The starting design is a 114-residue nanobody docked against a C2 domain-containing protein from rosids, with its three CDR loops and part of its framework lying across the target's strands and neighbouring loops. Every gain, loss or unchanged result below is a computed estimate rather than a measurement, and so is every structure.

Target: MASRYELQVRVASARRLKNVNWRHGPNRPYAVVWVDPNNKCSTRVDEDGDTQANWDQTLIIPLPPEPLQDLTLFIDVVHAASEHEDTNPFIGSARLSLLDVGIGECATHAFTLKRSSGRPQGKVEVSATVREPAYRTQGGYCTPPYGVPPPQQPQTASNGEEVLFKLI

Starting nanobody: QVQLQESGGGLVQAGGSLRLSCAASGSKFIILSMGWYRQAPGKQREFVAISFILDTQYAGSVKGRFTISRDNAKNTVYLQMNSLEPEDTAVYYCNVDYLNRDYWGQGTQVTVSA

Modelled complex:
């Protein structure tokens, strides 16, 4: 019951991304975000993004029962490669202490991505809020609570405003 | 389509060690993560350890006792399990994240006797 804290992460955008698909065309970037790897969430693919992705999507990520100071937010930015593209689709990653993300703030912050070589390139822009049962009135200013995107059901969609972003 | 083949499970006494292996075939691009989950009878599947491209992540219950490693040339992930406890008894499943899709092995039984 009371151990089911959730992290609301608004994955706003990414910029200055490496084009890992240069032999075939632009990047088609998406972000994968998690704390507990058993509960990974992803944004939609920005089909026109290339080196700058604009998702503006809120993900709800279940938190394990560990103290927040011991938790890390994992973010990978990945190119949605087709089977016909001969490229490594990994664009970059960020690993952020929940303390560094500015939990409880509405402001969006930019964090450096590391390429597969470990060298820095690009930024991902996120904001995050922890929802606790006793603090359900924290305002909702940052984002409404939306769920993990469905595995692949095309339906619905209430443009992500409301409740069931999906479904599924 | 990725296919997974696990090995290395078995019966061991508490305090002992085992090494699990999982080989992936059929991938054309780099595999984003390779790792291990486990499920004991009557419990939900839980995360154990995952190797990403640049780093690793461990469940708190196995930190310091288990070590994950990855051989990209063979597309194989290994889990070295030391100081095993009866609570580690479970079916261990290999998991691979390839092109944002999960692939699962059939599972290998690990049994730790007191």
């Amino acid at each position: 019951m009371a151990s089911r804290y959730e992290l609301q992460v608004r994955v706003a955008s990414a910029r200055r991304l490496k084009n890992v698909n240069w032999r075939h065309g632009p990047n088609r970037p998406y972000a994968v975000v998690w704390v507990d790897p058993n509960n990974k969430c992803s944004t939609r693919v920005d089909e026109d993004g290339d080196t700058q992705a604009n998702w503006d999507q809120t993900l709800i990520i279940p938190l394990p029962p560990e103290p927040l100071q011991d938790l890390t937010l994992f973010i990978d930015v990945v190119h949605a490669a087709s089977e016909h593209e001969d490229t490594n689709p990994f664009i970059g990653s960020a690993r952020l202490s929940l303390l560094d993300v500015g939990i409880g703030e509405c402001a969006t912050h930019a964090f450096t991505l590391k390429r597969s070589s470990g060298r820095p390139q690009g930024k991902v822009e996120v904001s995050a809020t922890v929802r606790e049962p006793a603090y359900r009135t924290q305002g909702g200013y940052c984002t409404p609570p939306y769920g993990v995107p469905p595995p692949q059901q095309p339906q619905t969609a209430s443009n992500g405003e409301e409740v069931l972003f999906k479904l599924i | 389509q990725v296919q997974l083949q696990e090995s290395g499970g078995g019966l061991v006494q508490a305090g002992g060690s085992l090494r699990l292996s999982c080989a992936a075939s059929g991938s054309k691009f780099i595999i984003l993560s390779m790792g291990w989950y486990r499920q004991a009878p009557g419990k939900q599947r839980e995360f154990v350890a995952i190797s990403f491209i640049l780093d690793t992540q461990y469940a708190g219950s196995v930190k310091g006792r288990f070590t994950i490693s990855r051989d990209n040339a063979k597309n194989t992930v290994y889990l070295q399990m030391n100081s095993l406890e009866p609570e580690d008894t479970a079916v261990y499943y290999c998991n691979v994240d390839y092109l944002n899709r999960d692939y699962w092995g059939q599972g290998t039984q690990v049994t730790v006797s007191a």

Numbering runs sequentially along each chain and follows no antibody scheme. The nanobody's CDR1 rests along the target loop from Glu83 to Asn88, while CDR2 spans target Trp34, Phe74, Phe90, Arg95 and Ser116. Framework residues Tyr37 and Phe47 meet the target's Pro37 and Asn38. In CDR3, Asp97 forms a salt bridge with target Lys40, and Asn100 lies against target Tyr30. Each variant is built on and compared with the best design so far, which I call the reference. Swaps always refer to nanobody residues.

With Gln57→Ala in CDR2, predicted affinity falls sharply. The glutamine hydrogen bonds to target Trp34 and the backbone of Val35, and it also rests against Pro37 and Phe74. The variant has no reliable pose to inspect, but alanine has neither the reach nor the amide to do this job, which probably accounts for the loss.

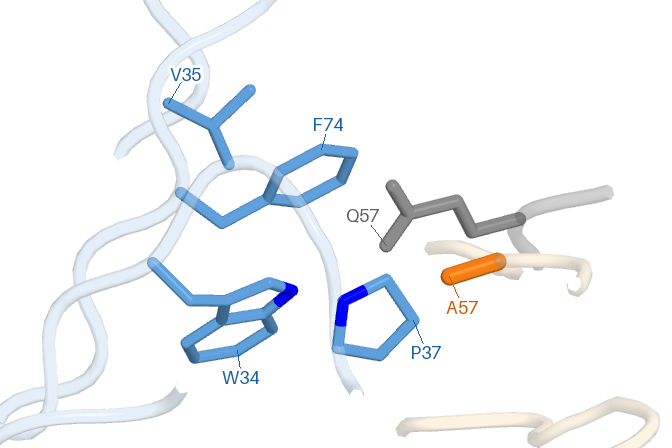
Gln57→Ala near target Trp34, Val35, Pro37 and Phe74, with the old side chain in gray, the new one in orange and target residues in blue. Only one of the repeated predictions is pictured each time, with dashes for its possible hydrogen bonds; the discussion ignores those that don't recur across predictions.

Asn100→Val in CDR3 has a strongly negative predicted effect. Asparagine sits against the target's Tyr30, and the valine variant cannot be placed with confidence. A greasy side chain might seem a natural partner for an aromatic ring, but tyrosine also carries a hydroxyl, and this spot may prefer a polar, less bulky neighbour.

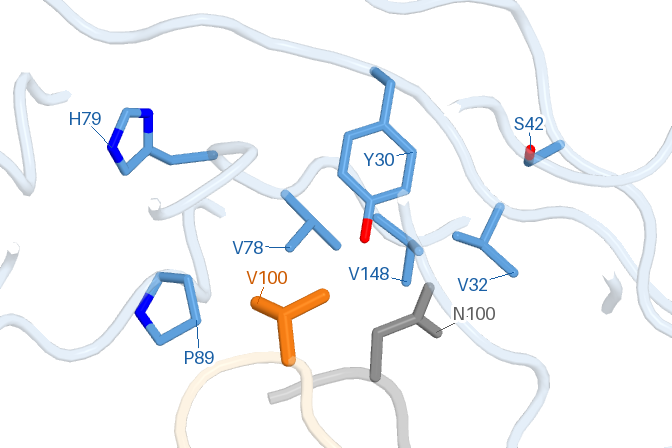
Asn100→Val with target Tyr30, Val32, Val78 and Pro89.

Gln57→Leu sends predicted affinity far below the reference, and the binding mode becomes uncertain. Leucine restores much of the bulk that alanine lacks and could in principle cover target Pro37 and Phe74. It cannot hydrogen bond to Trp34 or Val35, however, so filling the space does not appear to be enough.

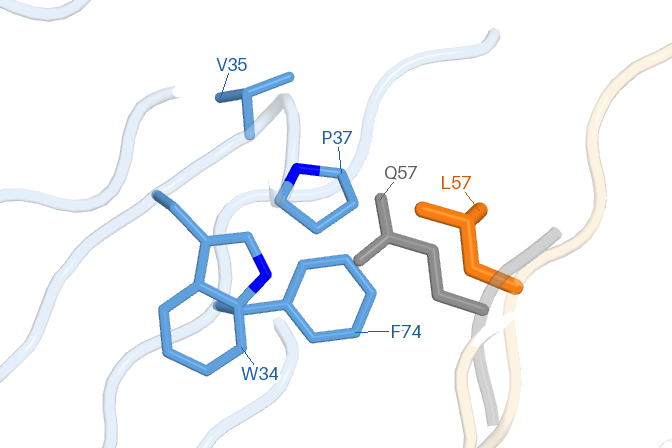
Gln57→Leu beside target Trp34, Val35, Pro37 and Phe74.

For Ile53→Met in CDR2, the predicted effect is large and negative. Isoleucine nestles against target Phe90 and Ser116, whereas the methionine variant finds no dependable fit. Both residues are hydrophobic, so the likelier issue is shape: methionine is longer, more flexible and unbranched.

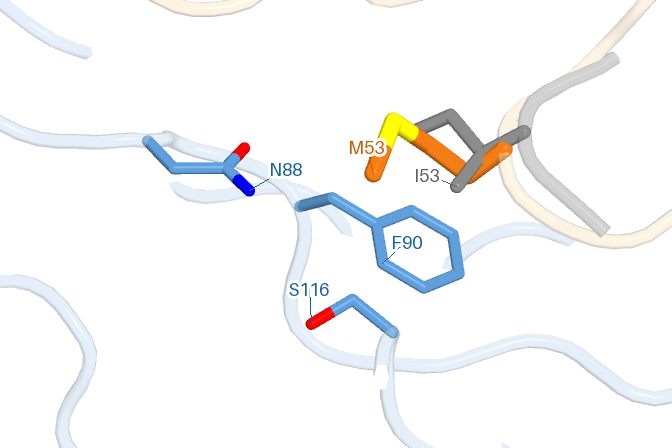
Ile53→Met with target Asn88, Phe90 and Ser116.

Ile53→Leu also brings a steep fall in predicted affinity, again without a trustworthy pose. Leucine has the same atoms as isoleucine but branches one carbon further from the backbone. Branching at the beta carbon may help the side chain fit against target Phe90 and Ser116, or help hold the shape of CDR2.

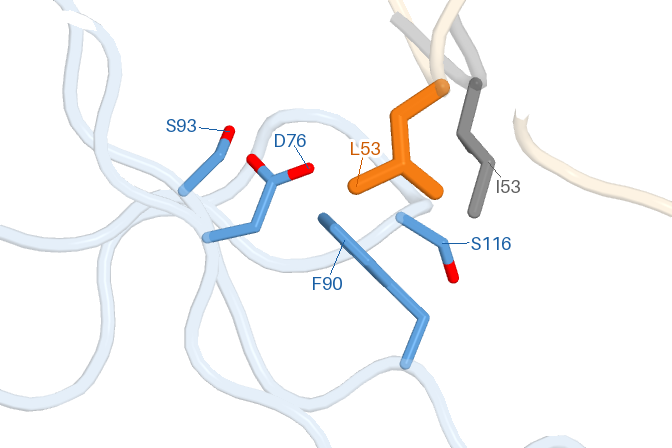
Ile53→Leu, overlaid on the earlier design's pose, with target Asp76, Phe90, Ser93 and Ser116.

When the swap is Asp55→Arg, also in CDR2, predicted affinity falls a long way. The aspartate forms a salt bridge with target Arg95. No convincing complex emerges for the variant, but replacing that attraction with two facing positive charges is a plausible cause.

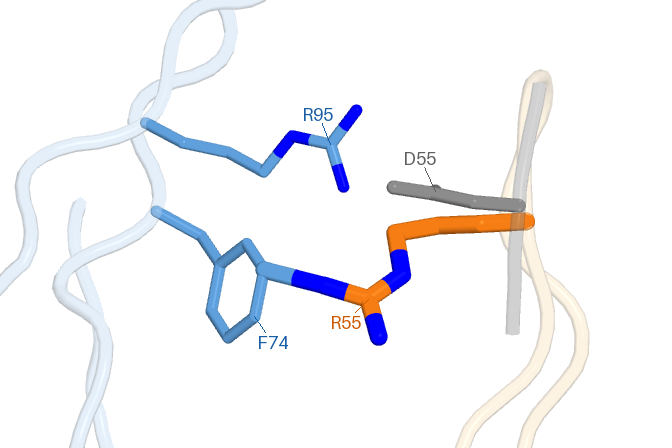
Asp55→Arg next to target Phe74 and Arg95.

The predicted effect of Leu99→Arg in CDR3 is heavily negative. Leucine only grazes target Tyr30 and Pro89, and the arginine variant's placement is unresolved, so the contacts do not explain a loss this large. A lightly engaged position is not necessarily free to change.

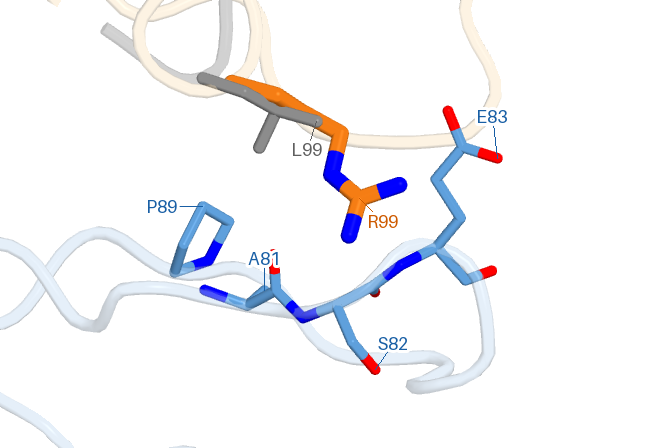
Leu99→Arg, overlaid on the earlier design's pose, with target Ala81, Ser82, Glu83 and Pro89.

Under Asp55→Tyr, predicted affinity falls, though less severely than with arginine. The ring lies against target Phe74 and Arg95, but the salt bridge is gone. Nearby, the nanobody's Phe52 leaves target Phe74 and picks up Lys40, while its Leu54 reaches target Lys114. The new packing apparently does not make up for the lost charge pair and the disturbance to Phe52.

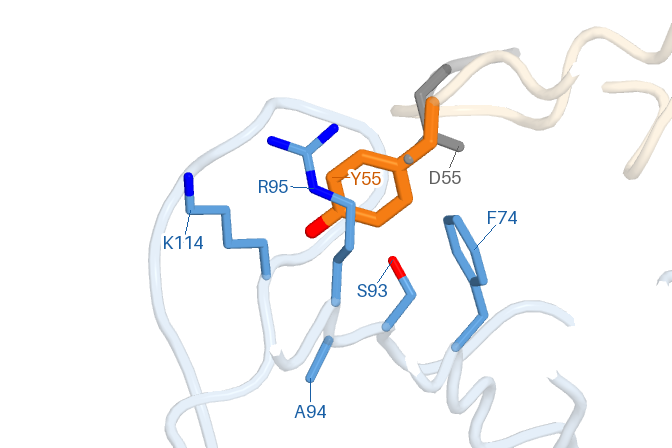
Asp55→Tyr with target Phe74, Ser93, Arg95 and Lys114.

Asp102→Gln in CDR3 makes predicted affinity rise sharply. Neither side chain keeps a steady contact with the target, but the nanobody shifts and its Leu54 gains packing against target Lys114. In this pose, its Asp97 no longer holds the salt bridge to target Lys40. Removing a negative charge might alter the CDR3 loop or the wider electrostatics, though the contacts alone do not account for the gain. This variant becomes the reference.

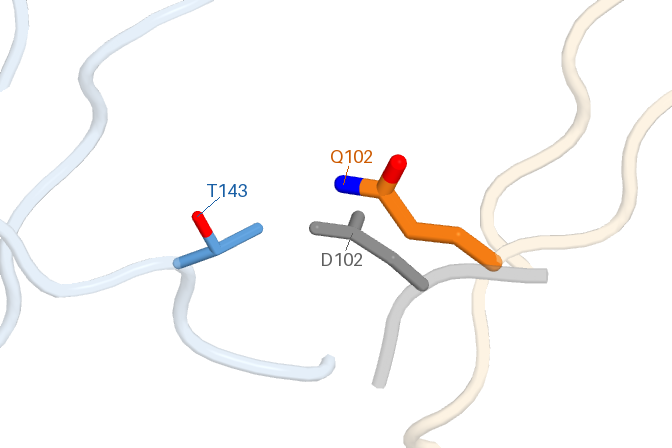
Asp102→Gln with target Thr143.

On the Gln102 background, Asp97→Trp has a markedly negative predicted effect. Where the aspartate has no lasting partner, tryptophan reaches target Val32. The pose moves, and the nanobody adds hydrogen bonds from Lys28 to the backbone of target Glu83 and from Ser33 to target Lys40, along with packing between Phe29 and target Pro89. These additions leave the loss unexplained, although a large ring at the base of CDR3 may push the nanobody into a poorer overall fit.

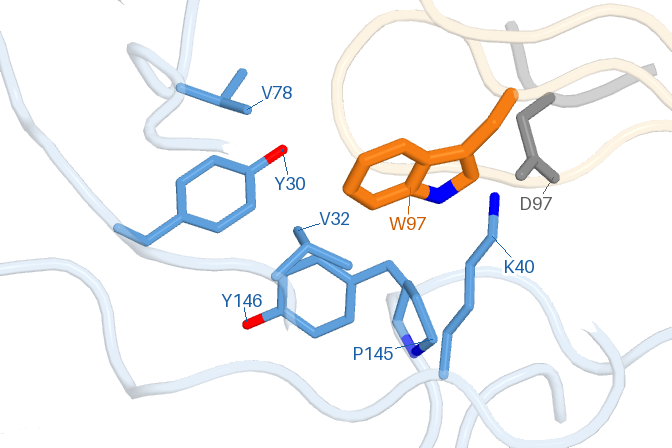
Asp97→Trp among target Tyr30, Val32, Lys40 and Val78.

Leu54→Asn in CDR2 leaves predicted affinity essentially unchanged. Leucine lies against target Lys114, Ser116 and Gly118. In a shifted pose, asparagine keeps the Lys114 contact and trades the others for a hydrogen bond to the backbone of Arg115. It looks like an even exchange of packing for polar bonding, and the reference keeps leucine.

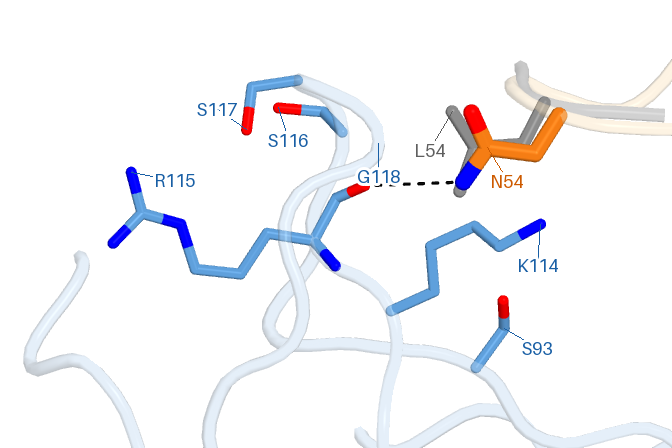
Leu54→Asn with target Lys114, Arg115, Ser116 and Gly118.

Combining Asp55→Glu + Leu99→Phe makes predicted affinity fall steeply. In the reference, Asp55 both touches target Arg95 and forms a salt bridge with it, while Leu99 has no stable partner. The variant yields no credible docking arrangement. Glutamate may be too long for the charge pair, or phenylalanine too bulky for its surroundings, but the two effects cannot be separated here.

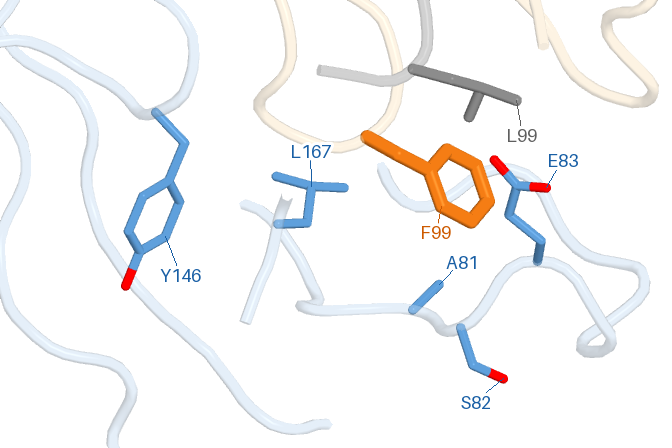
The Leu99→Phe swap with target Ala81, Ser82, Glu83 and Tyr146.

Gln57→Lys gives a large negative predicted effect and no well-defined pose. Lysine is long and polar, but it brings a charge next to target Pro37 and Phe74 and can only donate hydrogen bonds. Together with alanine and leucine, it suggests that target Trp34 and the Val35 backbone favor a neutral amide able to both donate and accept.

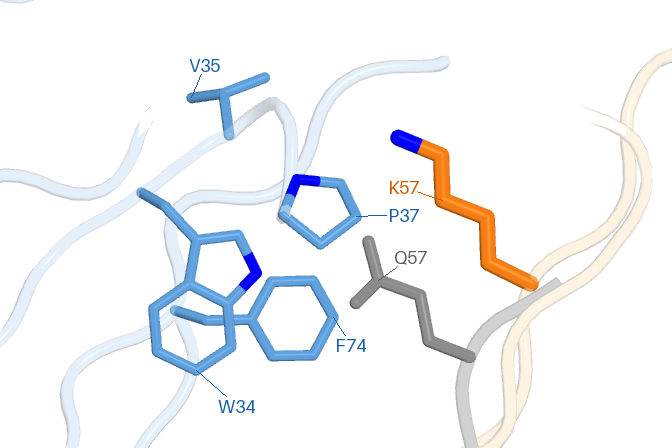
Gln57→Lys facing target Trp34, Val35, Pro37 and Phe74.

With Ile53→Val + Asp97→Tyr, predicted affinity falls well below the reference. Valine preserves isoleucine's contacts with target Phe90 and Ser116, while tyrosine, replacing an unengaged aspartate, merely brushes target Tyr30 and Val32. The nanobody moves, and its Ile50 loses contact with target Pro37. The earlier tryptophan result makes the ring at position 97 the likelier culprit, but this pair does not isolate it.

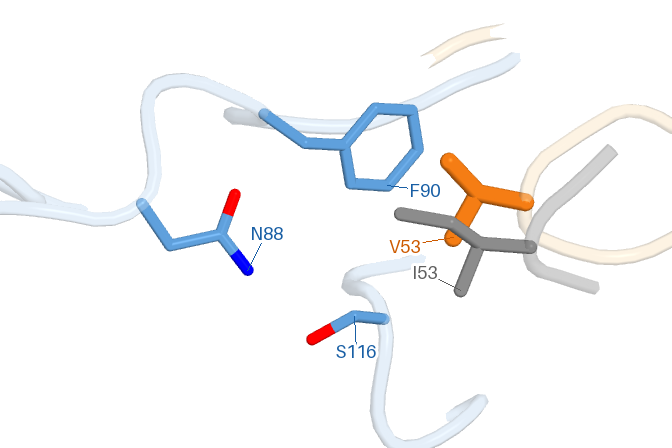
The Ile53→Val swap, made alongside Asp97→Tyr, with target Asn88, Phe90 and Ser116.

Predicted affinity rises with Ile30→Phe in CDR1. Isoleucine touches only target Asn88, whereas phenylalanine extends to Phe90 and Ser116 as well, and its backbone hydrogen bonds to Asn88. As the pose adjusts, the nanobody's Leu99 also meets target Asn88, and its Ile53 loses target Phe90. The larger ring seems to cover this partly aromatic surface better, even at some cost to its neighbour. Phe30 joins Gln102 in the reference.

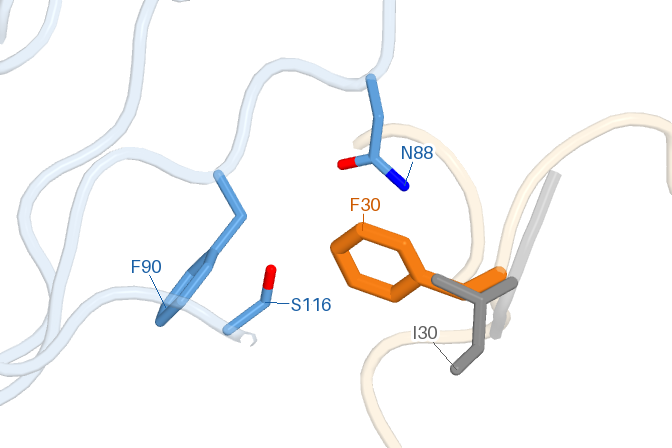
Ile30→Phe, with the old binder overlaid on the new pose, beside target Asn88, Phe90 and Ser116.

For Lys28→Ile + Ile53→Val, the predicted effect is positive. Lys28 in CDR1 has a salt bridge to target Asp86 in the reference, and its replacement has no persistent contact. Val53 keeps target Ser116 and recovers Phe90. The pose shifts so that the nanobody's Phe30 and Leu32 reach target Pro89, and its Leu54 reaches target Phe90. In exchange, Phe29 leaves target Asn88, and Phe30 gives up both its hydrogen bond to Asn88 and its contact with Phe90. A smaller beta-branched residue may let the loops settle better around this patch, but neither swap can take the credit alone. Both are kept.

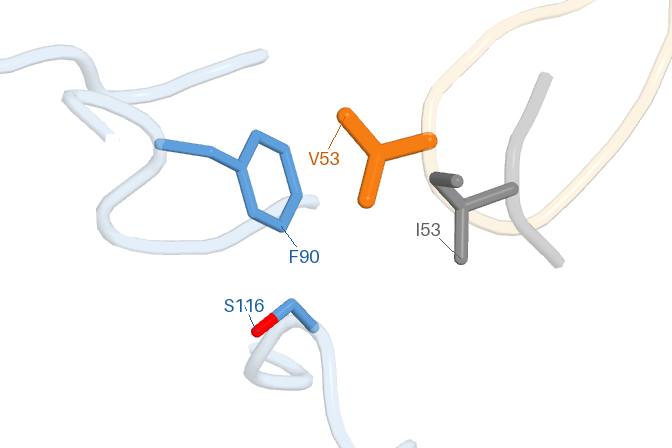
The Ile53→Val swap, made alongside Lys28→Ile, with target Phe90 and Ser116.

The best design overall therefore carries Lys28→Ile + Ile30→Phe + Ile53→Val + Asp102→Gln. Its predicted affinity is far above that of the starting nanobody, and its interface is modelled with confidence.

Final nanobody: QVQLQESGGGLVQAGGSLRLSCAASGSIFFILSMGWYRQAPGKQREFVAISFVLDTQYAGSVKGRFTISRDNAKNTVYLQMNSLEPEDTAVYYCNVDYLNRQYWGQGTQVTVSA

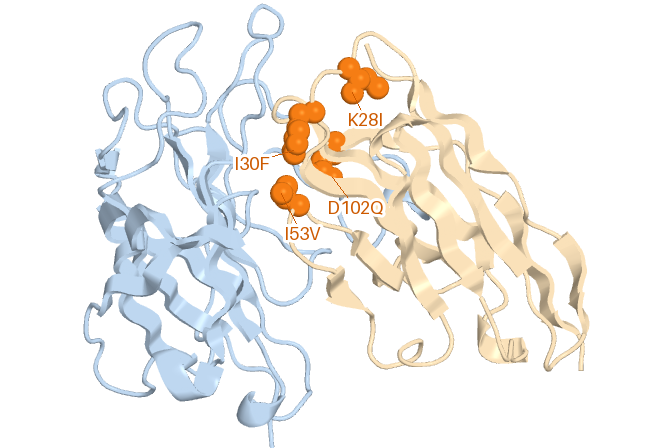
The final complex, with the target in pale blue, the nanobody in pale orange and the side chains that differ from the start as orange spheres.

For this target, the predictions favor a CDR2 with precisely matched polar groups: Gln57 for target Trp34 and the Val35 backbone, and Asp55 for target Arg95. Around them, the nanobody's Phe52 covers target Trp34 and Phe74, and its Phe47 and Ile50 cover target Pro37. In CDR3 they favor the small amide of Asn100, which ends up hydrogen bonded to target Tyr30, and neutral glutamine over aspartate at position 102.

The target's stretch from Asn88 to Phe90, together with Ser116, is best served in these models by well-fitted hydrophobic groups: an aromatic ring at nanobody position 30, leucine at 32 and a beta-branched residue at 53. Position 54 accepts leucine or asparagine, and the salt bridge from Lys28 appears dispensable, at least alongside Val53.

The predictions argue against replacing Gln57, removing or reversing the charge at 55, or placing leucine or methionine at 53, arginine at 99 or valine at 100. Bulky aromatics at 97 also look unfavorable, even when they add contacts.